The target was a peptidyl-prolyl cis-trans isomerase from leotiomyceta.

Target sequence: MGKNNAKASGGDKKAKGNQKGGDAKGTDKGKMKGGQSINVRHILCEKFSKKEEALEKIRNGSKFDDVAREYSEDKARAGGSLGWKNKGDLDPSFEEVAYGLEESSTGKPVIGEAKTGFGYHIIMVEGRK

Starting minibinder sequence: DPELIAVFAEYDERNREYGFKTAFLINYGAIMRRMGVTDKERFDAAFRRYKREREARLAAAAQ

Computed backbone of the complex, before any changes:
């Protein structure tokens, strides 16, 4: 209630390029700015123990995409690839982990883990833009 | 939340190549923004209901 006394028109320093139409949240859909997208892969397992097996294989030097083909329970894309996804599109727990990861390759993955309402995830990012 | 359920059905259909769970993983934020929902619990409750109804529909079709 009392925290926003200062109705300064500041606070647009990082969104200034995005907001030509004022409060344009709903109207930015046709054009993405800031280039906040990731090319992401995951391995999804409903059971914790299965996720742990997949994780162990990656730690032992197996390629991420090979482990995803064997272990991921949602295998619509080869090697767990989700393709390019924009910031804000993914489950928040998953996305928070993914955007914290360095870019890597399936042969030398830098991975993170998340738990969502869909199960347990092992996550890697191959690209950012 | 029948409006959110209807949107779930649309995204499920559009994203069949990803599989059921992944379709909602990758469209979570888009659905929330489209519906003006900022409450994760509202999404999660609607997803549980949609999932339950979807499973029942598939079980009935398998008979």
């Amino acid at each position: 209630m009392g925290k926003n006394n200062a109705k300064a028109s500041g606070g647009d320093k990082k969104a200034k390029g995005n907001q030509k139409g004022g409060d344009a949240k709903g109207t930015d859909k046709g054009k993405m700015k800031g280039g906040q997208s990731i090319n992401v892969r995951h391995i999804l397992c409903e059971k914790f123990s299965k996720k742990e097996e997949a994780l162990e294989k990656i730690r032992n030097g197996s390629k991420f995409d090979d482990v995803a083909r064997e272990y991921s329970e949602d295998k619509a894309r080869a090697g767990g690839s989700l393709g390019w996804k924009n910031k804000g599109d993914l489950d928040p727990s998953f996305e928070e982990v993914a955007y914290g990861l360095e870019e890597s390759s399936t042969g030398k993955p830098v991975i993170g883990e998340a738990k969502t309402g869909f199960g347990y995830h092992i996550i890697m990012v191959e690209g950012r833009k | 939340d029948p409006e959110l359920i209807a949107v779930f059905a649309e995204y499920d259909e559009r994203n069949r190549e990803y599989g059921f769970k992944t379709a909602f993983l990758i469209n979570y934020g888009a659905i929330m923004r489209r519906m003006g929902v900022t409450d994760k619990e509202r999404f999660d409750a609607a997803f549980r209901r949609y999932k339950r109804e979807r499973e029942a529909r598939l079980a009935a079709a398998a008979q």

All structures were computed, and every binding outcome is a prediction from a modeled interface, not a measurement.

With D44F, the binder was predicted to bind more tightly than the starting design. Asp44, in binder helix 3, had made no lasting contact, whereas Phe44 packed against target Gly117 and Phe118. The aromatic ring probably buried a nonpolar patch that a carboxylate could not use. This mutant became the reference.

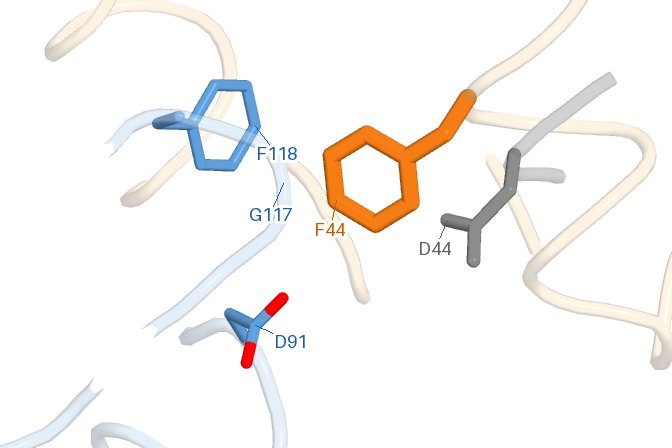
D44F beside target Asp91, Gly117 and Phe118, with the old side chain in gray, the new one in orange and target residues in blue. Dashes in these pictures mark polar contacts in a single prediction; the discussion ignores those that don't recur across predictions.

Predicted binding rose with F24L, in helix 2. Both side chains rested on target Phe118, but contacts shifted elsewhere. Binder Tyr18, Thr22 and Lys51 engaged target Leu82, His42 and Glu46, respectively, while binder Lys21 left target Phe118 and binder Ile26 left target Leu90. The smaller leucine may have let the binder settle more favorably. F24L was added to the reference.

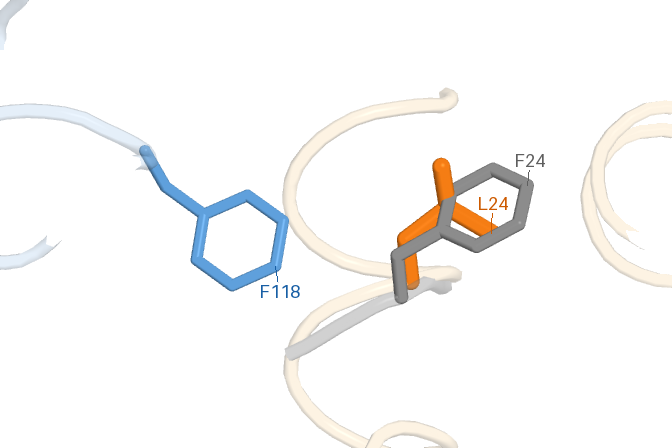
F24L beside target Phe118.

When K21M was applied, the interaction was expected to weaken. Methionine preserved this helix 2 position's packing on target Leu44 and Asp74 and its backbone hydrogen bond to Asp74, but lost the salt bridge to target Glu46. The missing positive charge was a likely cause, and the mutation was discarded.

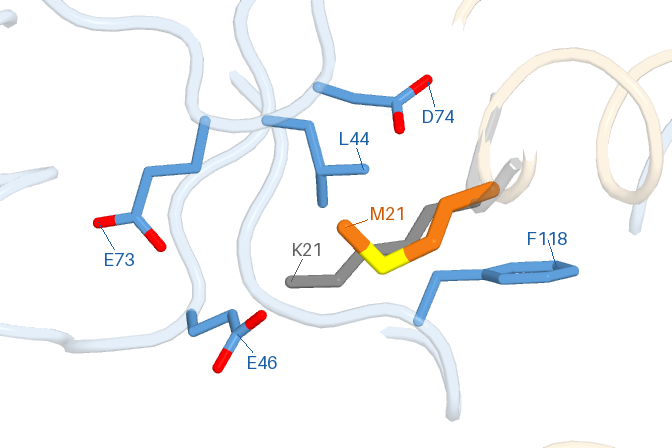
K21M among target Leu44, Glu46, Glu73, Asp74 and Phe118.

With G29L, the binder appeared in the model to bind far less tightly. Gly29, in helix 2, had formed a backbone-to-backbone hydrogen bond with target Asp89. Leucine packed against target Gly88 and Pro92 but gave up that bond, suggesting that a side chain here held the two backbones apart. Glycine was retained.

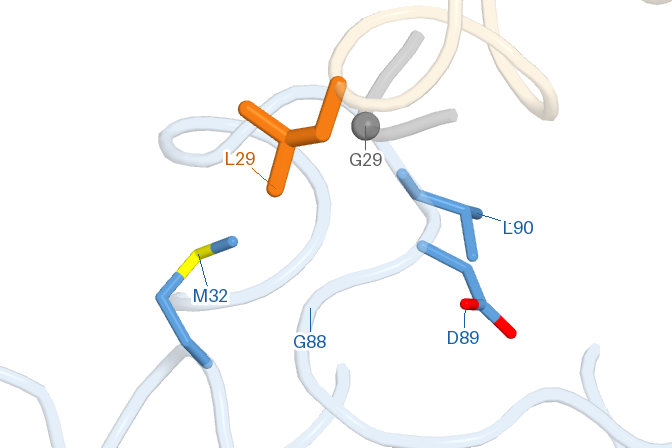
G29L near target Gly88, Asp89 and Leu90.

Computed binding stayed about level with Y18F, in helix 1. Phenylalanine still packed on target Leu82, although the backbone hydrogen bond to target Lys75 disappeared. The tyrosine hydroxyl seemed to contribute little in this setting, and the reference was unchanged.

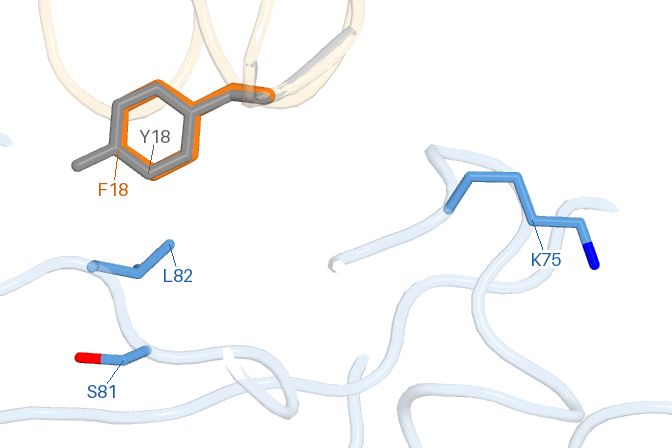
Y18F beside target Lys75, Ser81 and Leu82.

When L25I was introduced, the modeled association weakened. Leu25, in helix 2, had packed against target Asp91, Phe94, Phe118 and His121, and isoleucine reached only Phe118. Binder Tyr18 also lost contacts, and binder Thr22 lost its hydrogen bond to target His42. Branching closer to the backbone probably suited this pocket poorly, and leucine was kept.

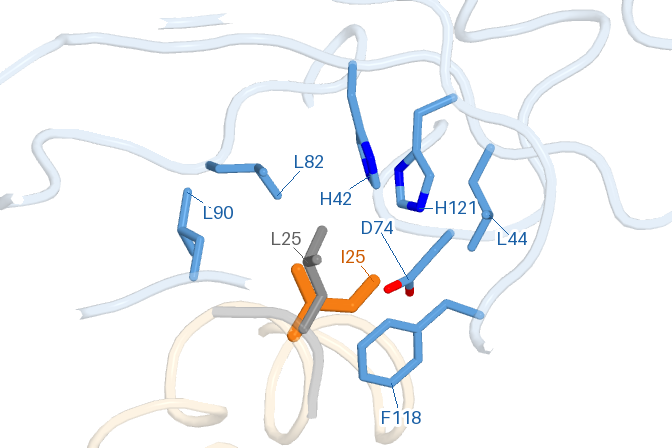
L25I among target residues including His42, Leu90, Phe118 and His121.

With L24S, the binder was predicted to bind much less tightly. Serine touched target Asp74 instead of Phe118, and the binder shifted position. Its Ile26 moved against target Asp91, Phe94 and Phe118, while its Tyr18 left target Lys75 and Leu82 and its Lys21 left target Leu44. A sizable nonpolar side chain at position 24 apparently held the helix in place, and the mutant was set aside.

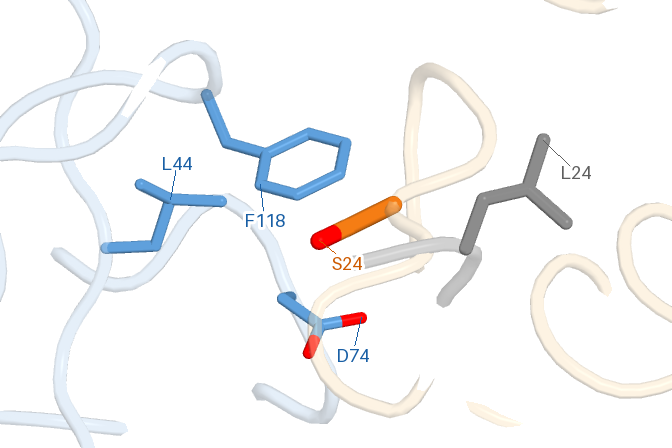
L24S near target Leu44, Asp74 and Phe118, with the old binder superimposed on the new pose.

Predicted binding dropped sharply with F20L and R33E together, both in helix 2. Position 20 only grazed target Asp74 with either side chain. Arg33 had hydrogen-bonded to the backbone of target Gly88, whereas glutamate found no stable partner, and the salt bridge from binder Lys51 to target Glu46 also broke. A negative charge near target Asp89 was plausibly unfavorable, but neither mutation was tested alone, and neither was kept.

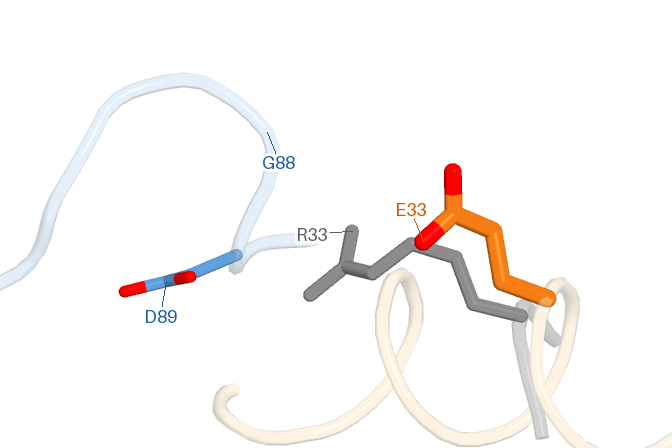
R33E beside target Gly88 and Asp89.

When F47G was applied, the interaction was expected to weaken greatly. Phe47, in helix 3, had packed on target Phe118, which glycine scarcely reached, and binder Leu25 lost contact with that ring too. Removing the side chain probably opened a gap in the hydrophobic cluster and may have loosened the helix. The reference stood.

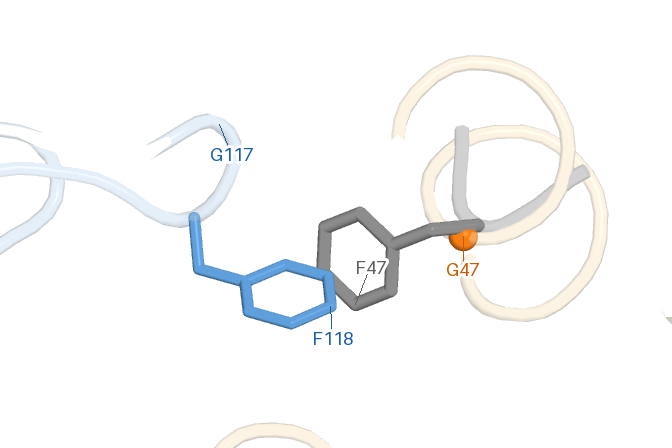
F47G beside target Gly117 and Phe118.

With T22A, the binder appeared in the model to bind less tightly. Thr22, in helix 2, had both hydrogen-bonded to and packed against target His42 and Asp74. Alanine kept only the backbone bond to Asp74, and the salt bridge from binder Lys21 to target Glu46 was lost. The hydroxyl seemed well matched to this polar site, so threonine stayed.

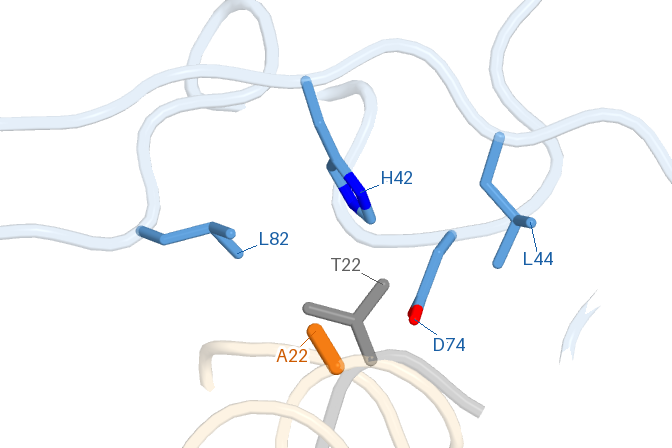
T22A among target His42, Leu44, Asp74 and Leu82.

Computed binding fell steeply with the combination of G29V and F47L. No reliable pose emerged, so the fate of the Gly29 bond to target Asp89 and the Phe47 packing on target Phe118 could not be read. Crowding at binder position 29 would agree with G29L, but F47L may also have contributed. Both were rejected.

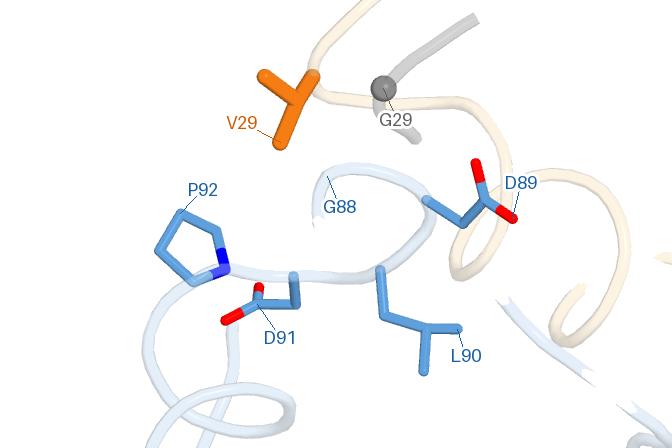
G29V near target Gly88, Asp89, Leu90, Asp91 and Pro92.

When R16A and Y28H were applied together, the interaction was predicted to strengthen. Position 16, in helix 1, only brushed target Lys75 before and after. In helix 2, His28 kept the tyrosine's backbone bond to target Asp89 and its packing on Asp91 and Pro92, gave up Leu90, and added a hydrogen bond to Asp91. Binder Arg33 gained a salt bridge to target Asp89, and binder Ile26 regained target Leu90. These polar bonds offered a plausible explanation, although the two mutations were not separated. Both entered the reference.

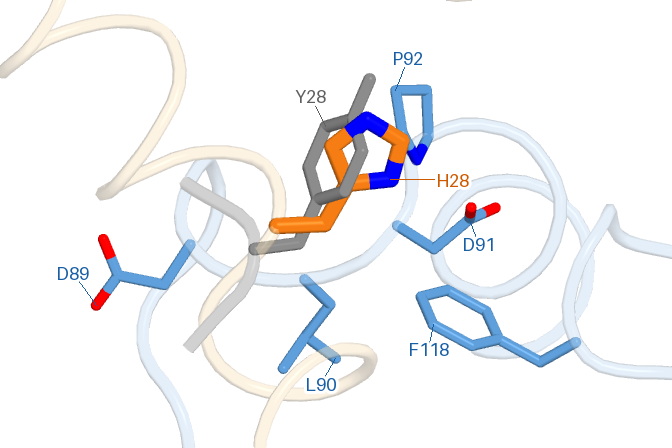
Y28H beside target Asp89, Leu90, Asp91 and Pro92.

With I26L and F44R, the binder was predicted to bind far less tightly. Leu26, in helix 2, packed on target Leu82, Lys85 and Leu90 as isoleucine had. Arg44 lost the phenylalanine's contacts with target Gly117 and Phe118, and binder His28 lost its hydrogen bond to target Asp91. The missing ring probably mattered, given D44F, but a cost from I26L could not be excluded. Neither was carried forward.

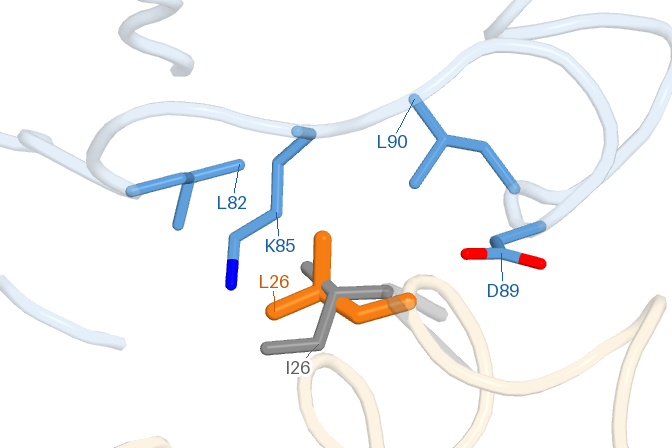
I26L among target Leu82, Lys85, Asp89 and Leu90.

Modeled binding dropped markedly with I26R alone, which yielded no dependable pose. Isoleucine had nestled among target Leu82, Lys85 and Leu90. A long, charged side chain would presumably fit badly between leucines and beside another positive charge. Isoleucine remained.

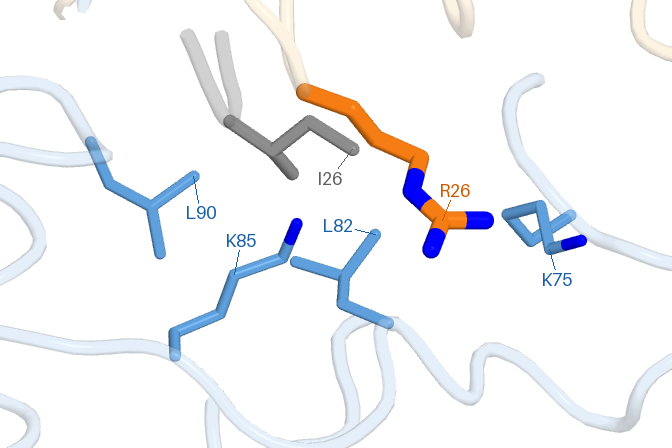
I26R near target Lys75, Leu82, Lys85 and Leu90.

When K21Q and F44D were applied, the association was expected to weaken. Gln21 packed on target Leu44 and Phe118 and replaced the salt bridge to target Glu46 with a hydrogen bond. Binder Asp44 again had no steady contact, and a new salt bridge from binder Lys40 to target Asp91 evidently did not compensate. Reversing D44F probably contributed, while the effect of glutamine remained unresolved. The reference was kept.

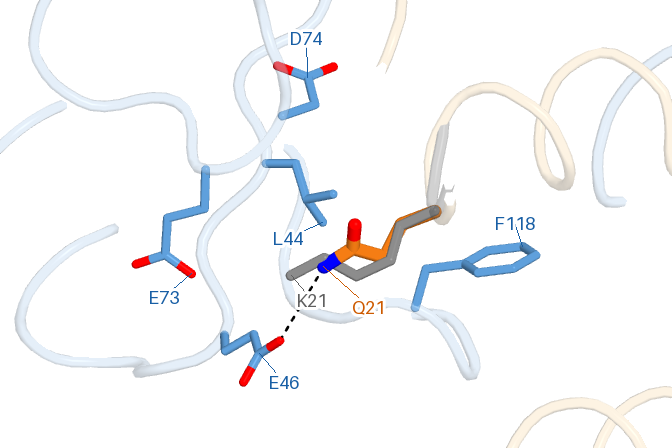
K21Q among target Leu44, Glu46, Glu73, Asp74 and Phe118.

With K21N and K51R, the binder appeared in the model to bind much less tightly. Asn21 packed on target Leu44 and Asp74 and hydrogen-bonded to Asp74, but no longer engaged target Glu46. Arg51, in helix 3, preserved the lysine's salt bridge to Glu46. Losing the charge at position 21 was consistent with K21M, although the contacts did not explain the larger drop or clear K51R. Both were discarded.

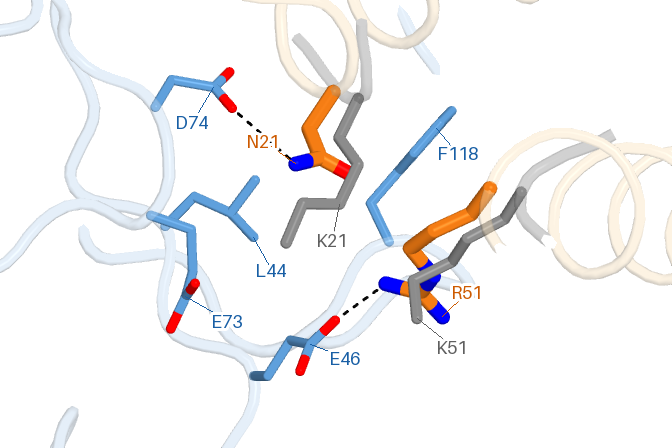
K21N and K51R near target Leu44, Glu46, Glu73, Asp74 and Phe118.

The best design carried R16A, F24L, Y28H and D44F. Its interface was modeled with confidence, and it was predicted to bind far more tightly than the starting design.

Final sequence: DPELIAVFAEYDERNAEYGFKTALLINHGAIMRRMGVTDKERFFAAFRRYKREREARLAAAAQ

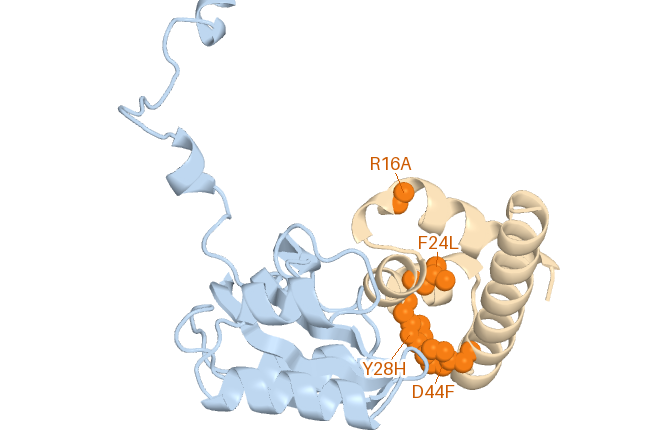
The final complex, with the target in pale blue, the binder in pale orange and side chains that differ from the start as orange spheres.

Overall, the predictions favored a hydrophobic cluster around target Phe118, built from binder Leu24, Leu25, Phe43, Phe44 and Phe47, with leucine preferred to phenylalanine at 24 and to isoleucine at 25. They also favored aliphatic binder Ile26 against target Leu82 and Leu90, and either tyrosine or phenylalanine at binder position 18 on Leu82. Polar support came from binder Lys21 and Lys51 at target Glu46, binder Thr22 at target His42 and Asp74, and binder His28 and Arg33 along target Gly88 to Asp91, though Lys51, His28 and Arg33 were never varied alone. Binder Gly29 appeared to allow close backbone pairing with target Asp89. The predictions argued against bulk at binder position 29, charge at 26 or 44, very small side chains at 24 or 47, and removal of the positive charge at 21 or the hydroxyl at 22.